Engineer: The target is a winged helix-turn-helix transcriptional regulator from the Terrabacteria group, with this sequence: MASDPFKALGDPHRRAIVELLGKGPRSVQEIADDLPISRPAVSRHLRLLKSARLVIDESKGARRLYQLHGAGVEAAQKYLDEVWGEAAARFRLLAENTKPARRKR

The starting binder is a nanobody: QVQLVESGGGMVQPGGSLRLSCAASGFSLSDYPLSWVRRAPGKGPEWVSTIIIILGTTNYADSVKGRFTISRDNAKNTLYLQMNSLKPEDTALYYCAALEFGSGLIHWGQGTQVTVSS

Predicted starting complex, target first:
């Protein structure tokens, strides 16, 4: 895959951006107004989210609006479905070791 | 710090309903994909349902589609699984799980037992 959507969402600012865009399209400035990061930092995060296919942008007159990419969001859901198959083996081990007191020597 | 505690299991007759709860602490529900996974006696784990709040998506295993509904209450930081039209095959230990973005690490609760029997 060109970009791992779960790696792209590892940054808490990128998660906040995605959550804002879930409420509707926004410009870079509108996103920056709601987050404690600079406008250039928002632009960089949006580029990373675009490369992971989680967002798209559209020009509306003089404004550039970003929004969630529906097909990309659906692909991320399907990718997670595959991850759960791998979790089955680790699920047994993690559930049994939720309090591993004896590992500290 | 991430903790998940399930509750709401119990014994119910076939055709009945239960609502499971998963209280989360140490993180916001929006920061993690959240799933319900079940383990029937003598069986391996079976994925049931996932919600990715920041993406606005949910999905269900075919065996539970139309009968189970995953939801959440952000004010209580709690995930729910509404289970309707329960069948004996739904008898299992039900776990909630949270997947860390980036790392892929999964945090599991301790589970709550659901028993569907006459």
């Amino acid at each position: 895959m060109a970009s791992d959507p779960f790696k792209a969402l590892g940054d808490p600012h990128r998660r906040a951006i995605v959550e804002l865009l879930g409420k509707g399209p926004r410009s870079v400035q509108e996103i920056a107004d709601d987050l404690p990061i600079s406008r250039p930092a928002v632009s960089r995060h949006l580029r990373l989210l675009k490369s992971a296919r989680l967002v798209i942008d559209e020009s509306k007159g003089a404004r550039r609006l970003y929004q969630l990419h529906g097909a990309g969001v659906e692909a991320a859901q399907k990718y997670l479905d595959e991850v759960w198959g791998e979790a089955a083996a680790r699920f047994r081990l993690l559930a049994e070791n939720t309090k591993p007191a004896r590992r500290k020597r | 710090q991430v903790q998940l505690v399930e509750s709401g299991g119990g014994m119910v007759q076939p055709g009945g309903s239960l609502r499971l709860s998963c209280a989360a602490s140490g993180f916001s529900l929006s920061d993690y994909p959240l799933s319900w996974v079940r383990r029937a006696p003598g069986k391996g784990p079976e994925w049931v349902s996932t919600i990715i709040i920041i993406l606005g998506t949910t999905n269900y295993a075919d065996s539970v589609k139309g009968r189970f509904t995953i939801s959440r209450d952000n004010a209580k930081n709690t995930l729910y699984l509404q289970m309707n039209s329960l069948k004996p095959e739904d008898t299992a230990l039900y776990y909630c799980a949270a997947l860390e973005f980036g790392s892929g690490l999964i945090h599991w609760g301790q589970g709550t037992q659901v028993t569907v029997s006459s």

How does it sit on the target?

Analyst: The structures here are computed, so every effect on binding is a prediction rather than a measurement. Numbering is sequential along each chain, with no antibody scheme.

The nanobody covers a mostly helical surface. In CDR2, I52 rests against target Q77 and L80, I54 against target L9, R15, V18 and E19, and L55 against target V73. In CDR1, D31 forms a salt bridge with target R15. CDR3 meets target F6 and W84, among others, while the framework touches target W84 and F91.

Engineer: What does the binder replacement I52L do?

Analyst: It is predicted to impair binding severely. The variant has no reliable pose, so what becomes of the contacts with target Q77 and L80 is unknown. Leucine is the same size as isoleucine but branches farther from the backbone, which suggests that shape matters here.

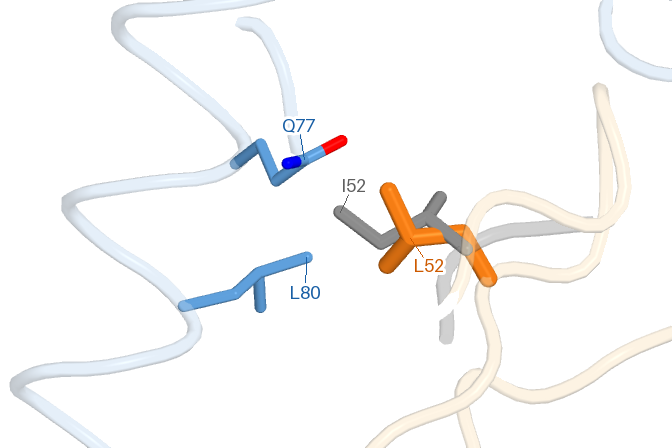
Binder I52L beside target Q77 and L80, with the old side chain gray, the new one orange and target residues blue. Each close-up shows one of several predicted models, with close polar atoms joined by dashes; some don't hold up in repeat predictions, and the text doesn't count them.

Engineer: What about L55N?

Analyst: Predicted affinity falls sharply. Leucine offers target V73 a nonpolar partner, and with asparagine the binder cannot be placed with confidence. A polar amide probably gains too little here to repay the loss of its surrounding water.

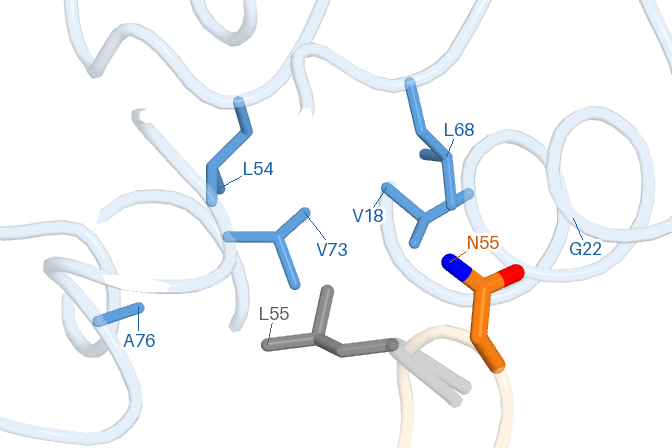
Binder L55N, overlaid on the earlier pose, near target V18, L54, V73 and A76.

Engineer: And L29I+G102A?

Analyst: The pair is much less likely to bind, by the model. Binder L29 has no lasting target contact, while G102 makes a backbone hydrogen bond with target F6. An added methyl group might disturb that close approach, but the pose is uncertain and neither replacement is tested alone.

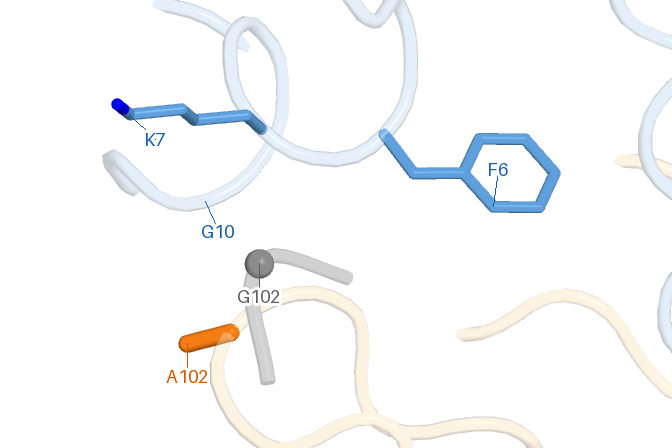
Binder G102A, overlaid on the earlier pose, near target F6, K7 and G10.

Engineer: How does L55F fare?

Analyst: It is predicted to improve binding, and it becomes the current lead. Where leucine reaches only target V73, phenylalanine contacts target L9, V18, L54, V73 and A76. The larger ring appears to fill a hydrophobic pocket, which also fits the poor result with asparagine. Elsewhere, binder L99 gains contact with target L80, and binder W108 with target A87.

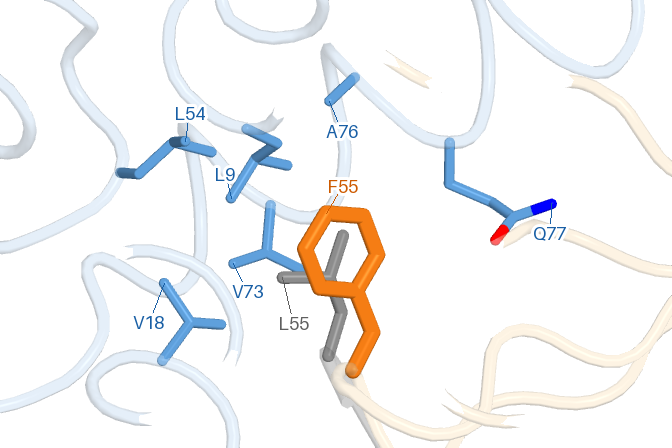
Binder L55F among target L9, V18, L54, V73 and A76.

Engineer: With F55 in place, what does D31I do?

Analyst: Predicted affinity falls. Aspartate both lies against target R15 and pairs with its positive charge, whereas isoleucine only grazes it. Binder I54 also loses that arginine, although binder F55 gains target F6. The missing salt bridge is the likeliest cost.

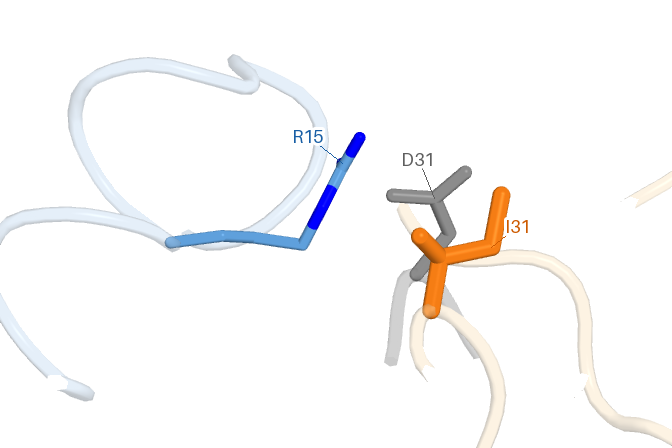
Binder D31I beside target R15.

Engineer: What happens with P33W+T57Q?

Analyst: Together they are predicted to be strongly deleterious. In the current lead, P33 touches target L80 and T57 hydrogen-bonds to target Q77, but the variant has no dependable pose. Tryptophan may be too bulky, or glutamine too long for that bond; this trial cannot separate them.

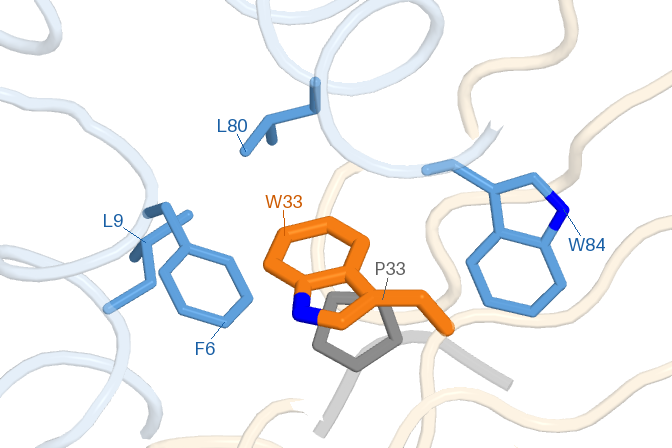
Binder P33W near target F6, L9, L80 and W84.

Engineer: And I106M, in CDR3?

Analyst: It is predicted to be neutral, so the current lead keeps I106. Methionine preserves the contact with target W84 and adds target A87, while binder D31 loses some packing against target R15. Either nonpolar side chain seems adequate, and an extra contact need not bring a benefit.

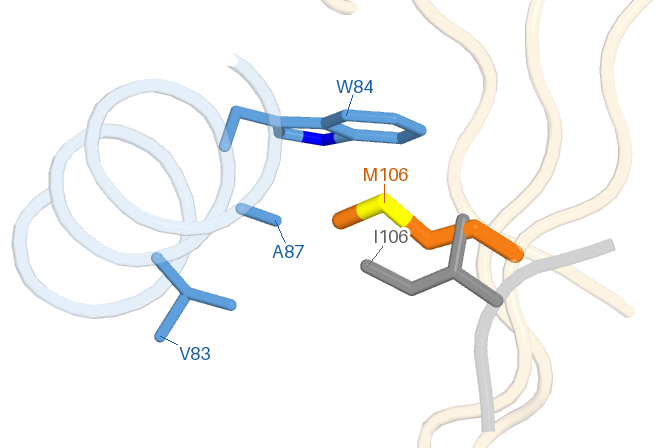
Binder I106M near target V83, W84 and A87.

Engineer: What comes of S35I+I52N?

Analyst: By the model, this variant is far less likely to bind. Isoleucine lacks the hydroxyl of binder S35, a hydrogen-bond partner of target W84, and asparagine puts a polar group where binder I52 meets target L80. Either could hurt, but no trustworthy pose emerges to show how.

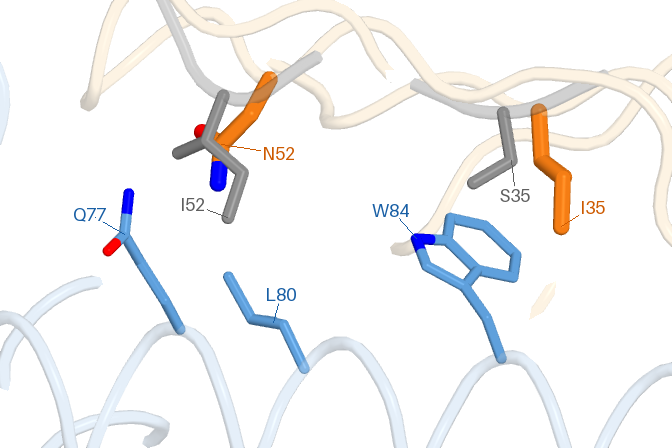
Binder S35I+I52N near target Q77, L80 and W84.

Engineer: How about I54E?

Analyst: Predicted affinity drops steeply. Binder I54 lies against target L9, R15, V18 and E19, and the variant's placement is uncertain. Glutamate might look like a partner for target R15, but it would probably also bury charge against nonpolar residues and approach the negative target E19.

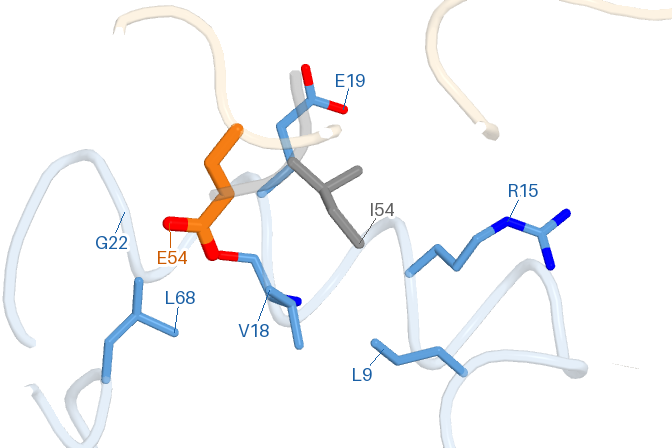
Binder I54E, overlaid on the earlier pose, near target L9, R15, V18 and E19.

Engineer: What does F55V do?

Analyst: It is predicted to impair binding greatly. The ring's broad contact with the target pocket gives way to an unreliable pose. Valine is nonpolar but short, so hydrophobicity without reach appears insufficient here.

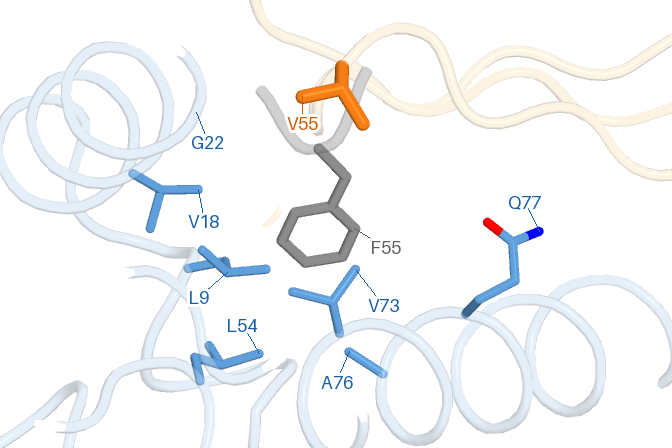
Binder F55V among target L9, V18, L54, V73 and A76.

Engineer: And P33A+G104M?

Analyst: Predicted affinity rises sharply, making this the current lead. Binder G104 has no consistent target contact, whereas methionine reaches target F6. At binder position 33, proline's packing against target L80 becomes a light touch on target L80 and W84. Binder W47 also gains target D81. Methionine may help by covering an aromatic surface, and alanine by relaxing CDR1, but the credit belongs to the pair.

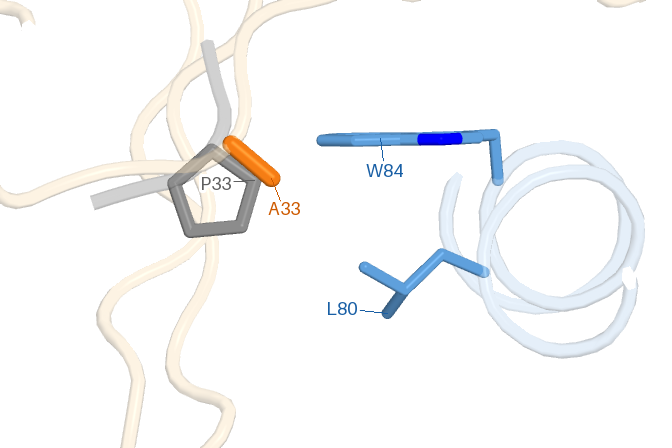
Binder P33A beside target L80 and W84.

Engineer: On that background, what does L99R do?

Analyst: It is predicted to be highly deleterious. Leucine sits against target L80 and W84; arginine keeps target W84 but trades L80 for target F6. Binder M104 loses target F6 and binder W108 loses target A87, although binder S35 gains a hydrogen bond to target W84. A long, charged side chain probably disrupts this nonpolar cluster.

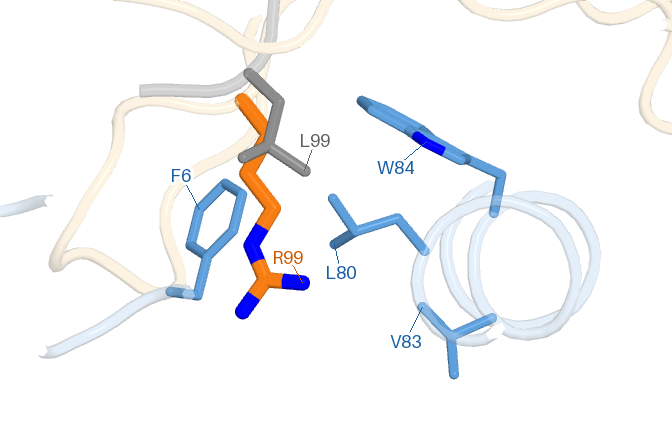
Binder L99R among target F6, L80, V83 and W84.

Engineer: What about L34I+T57R?

Analyst: That design is less likely to bind, by the model. Binder position 57 exchanges its hydrogen bond to target Q77 for packing against target V73, and position 34 gives up a faint contact with target W84. Binder I52 loses target L80, and binder F55 loses target A76. These losses may outweigh new contacts at binder S35 and N59, though neither replacement can be blamed alone.

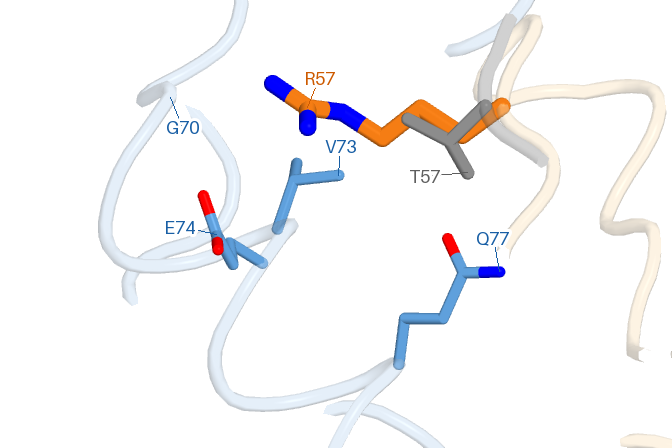
Binder T57R near target G70, V73, E74 and Q77.

Engineer: How does D31W fare?

Analyst: Predicted affinity falls a long way. Tryptophan still lies against target R15 but cannot form the salt bridge. Binder I54 loses target R15, and binder L99 loses target L80. Taken with D31I, this suggests that nonpolar contact is a poor substitute for charge pairing here.

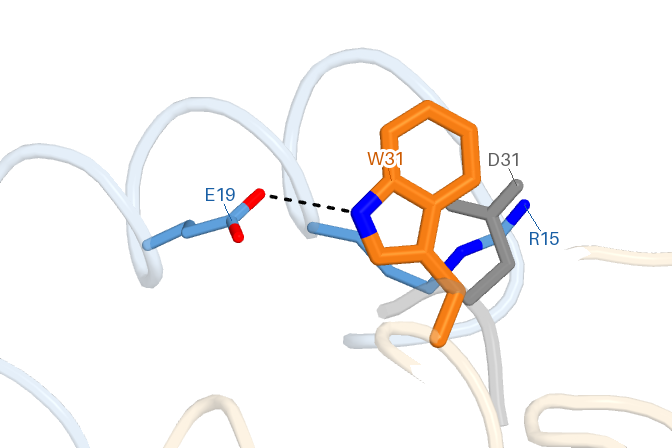
Binder D31W beside target R15 and E19.

Engineer: And Y32R?

Analyst: It is predicted to be beneficial and is carried into the current lead. Neither tyrosine nor arginine makes a persistent target contact, though the neighboring binder A33 now settles against target W84. An indirect effect on CDR1 is possible, but the contacts do not establish the cause.

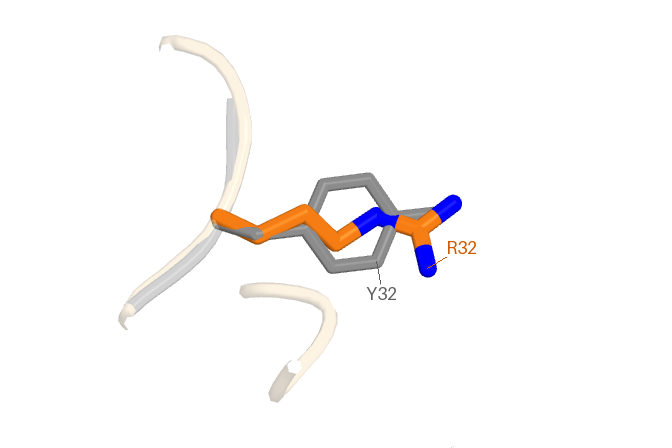
Binder Y32R, with no target residue close enough to be drawn.

Engineer: What does I52L do in this setting?

Analyst: Again it is predicted to impair binding severely. Leucine keeps target L80 but loses target Q77. Binder A33, P45 and W47 lose target W84, A89 and D81 respectively, while binder Y95 gains target F91 and M104 gains target V83. The same result on two backgrounds supports a preference for isoleucine's shape.

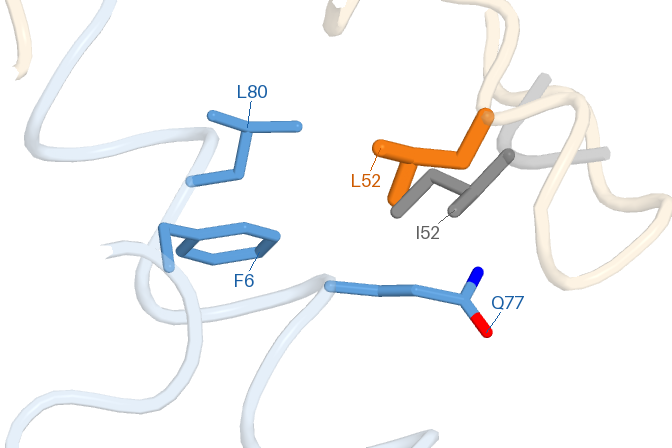
Binder I52L near target F6, Q77 and L80.

Engineer: What happens with N59E?

Analyst: It is predicted to be deleterious. Asparagine hydrogen-bonds to target D81, whereas glutamate leans on target Q77 and brings a negative charge close to that aspartate. Among other shifts, binder T50 also loses its hydrogen bond to target D81. Repulsion and the lost bonds plausibly explain the result.

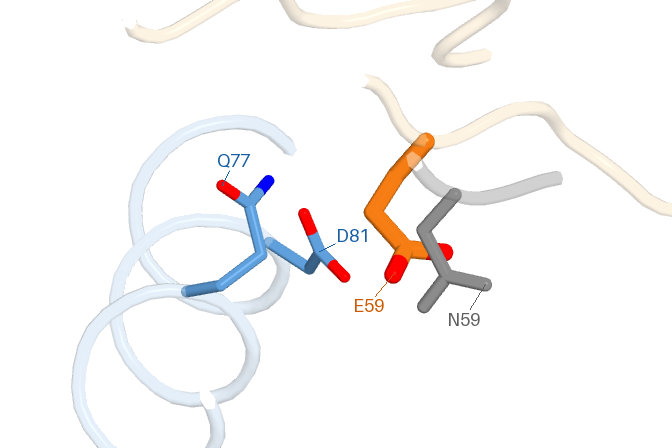
Binder N59E beside target Q77 and D81.

Engineer: And F55L?

Analyst: Predicted affinity falls. Leucine retains only target V73, giving up target L9, V18, L54 and A76. Binder A33 also loses target W84, and binder I54 loses target E19. This mirrors L55F and supports the idea that the pocket needs the ring's reach.

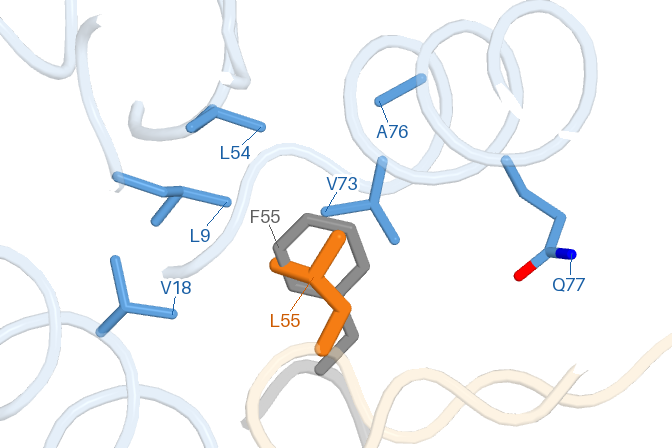
Binder F55L among target L9, V18, L54, V73 and A76.

Engineer: Which design comes out best overall?

Analyst: The one carrying Y32R+P33A+L55F+G104M. By the model, it is far more likely to bind than the starting design, and its interface is predicted with confidence. Its sequence is: QVQLVESGGGMVQPGGSLRLSCAASGFSLSDRALSWVRRAPGKGPEWVSTIIIIFGTTNYADSVKGRFTISRDNAKNTLYLQMNSLKPEDTALYYCAALEFGSMLIHWGQGTQVTVSS

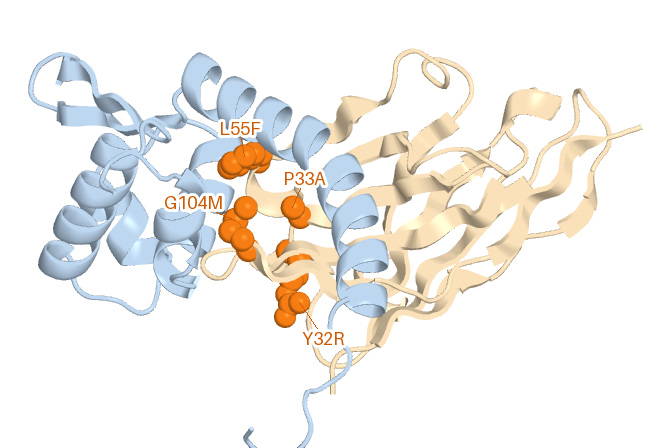
The whole final complex, with the target pale blue, the binder pale orange and the side chains that differ from the start as orange spheres.

Engineer: What does this target want from a binder?

Analyst: The predictions favor closely fitted nonpolar side chains in CDR2: phenylalanine at 55 for the pocket of target L9, V18, L54, V73 and A76, isoleucine at 52 against target Q77 and L80, and isoleucine at 54 beside target L9 and V18. In CDR3, they favor leucine at 99 against target L80 and W84, and accept isoleucine or methionine at 106. Binder A33 and M104 are favored as a pair, and R32 for no clear structural reason. Binder F101, W47 and W108 extend the packing over target F6, W84 and F91 respectively, though no trial tests them.

Around that core, the predictions favor matched polar partners: binder D31 with target R15, binder T57 with target Q77, binder T50 and N59 with target D81, and the backbone of binder G102 with target F6. They disfavor smaller or polar side chains at binder position 55, altered branching at 52, charge at 54 or 99, an acid at 59, and trading the salt bridge at 31 for nonpolar bulk.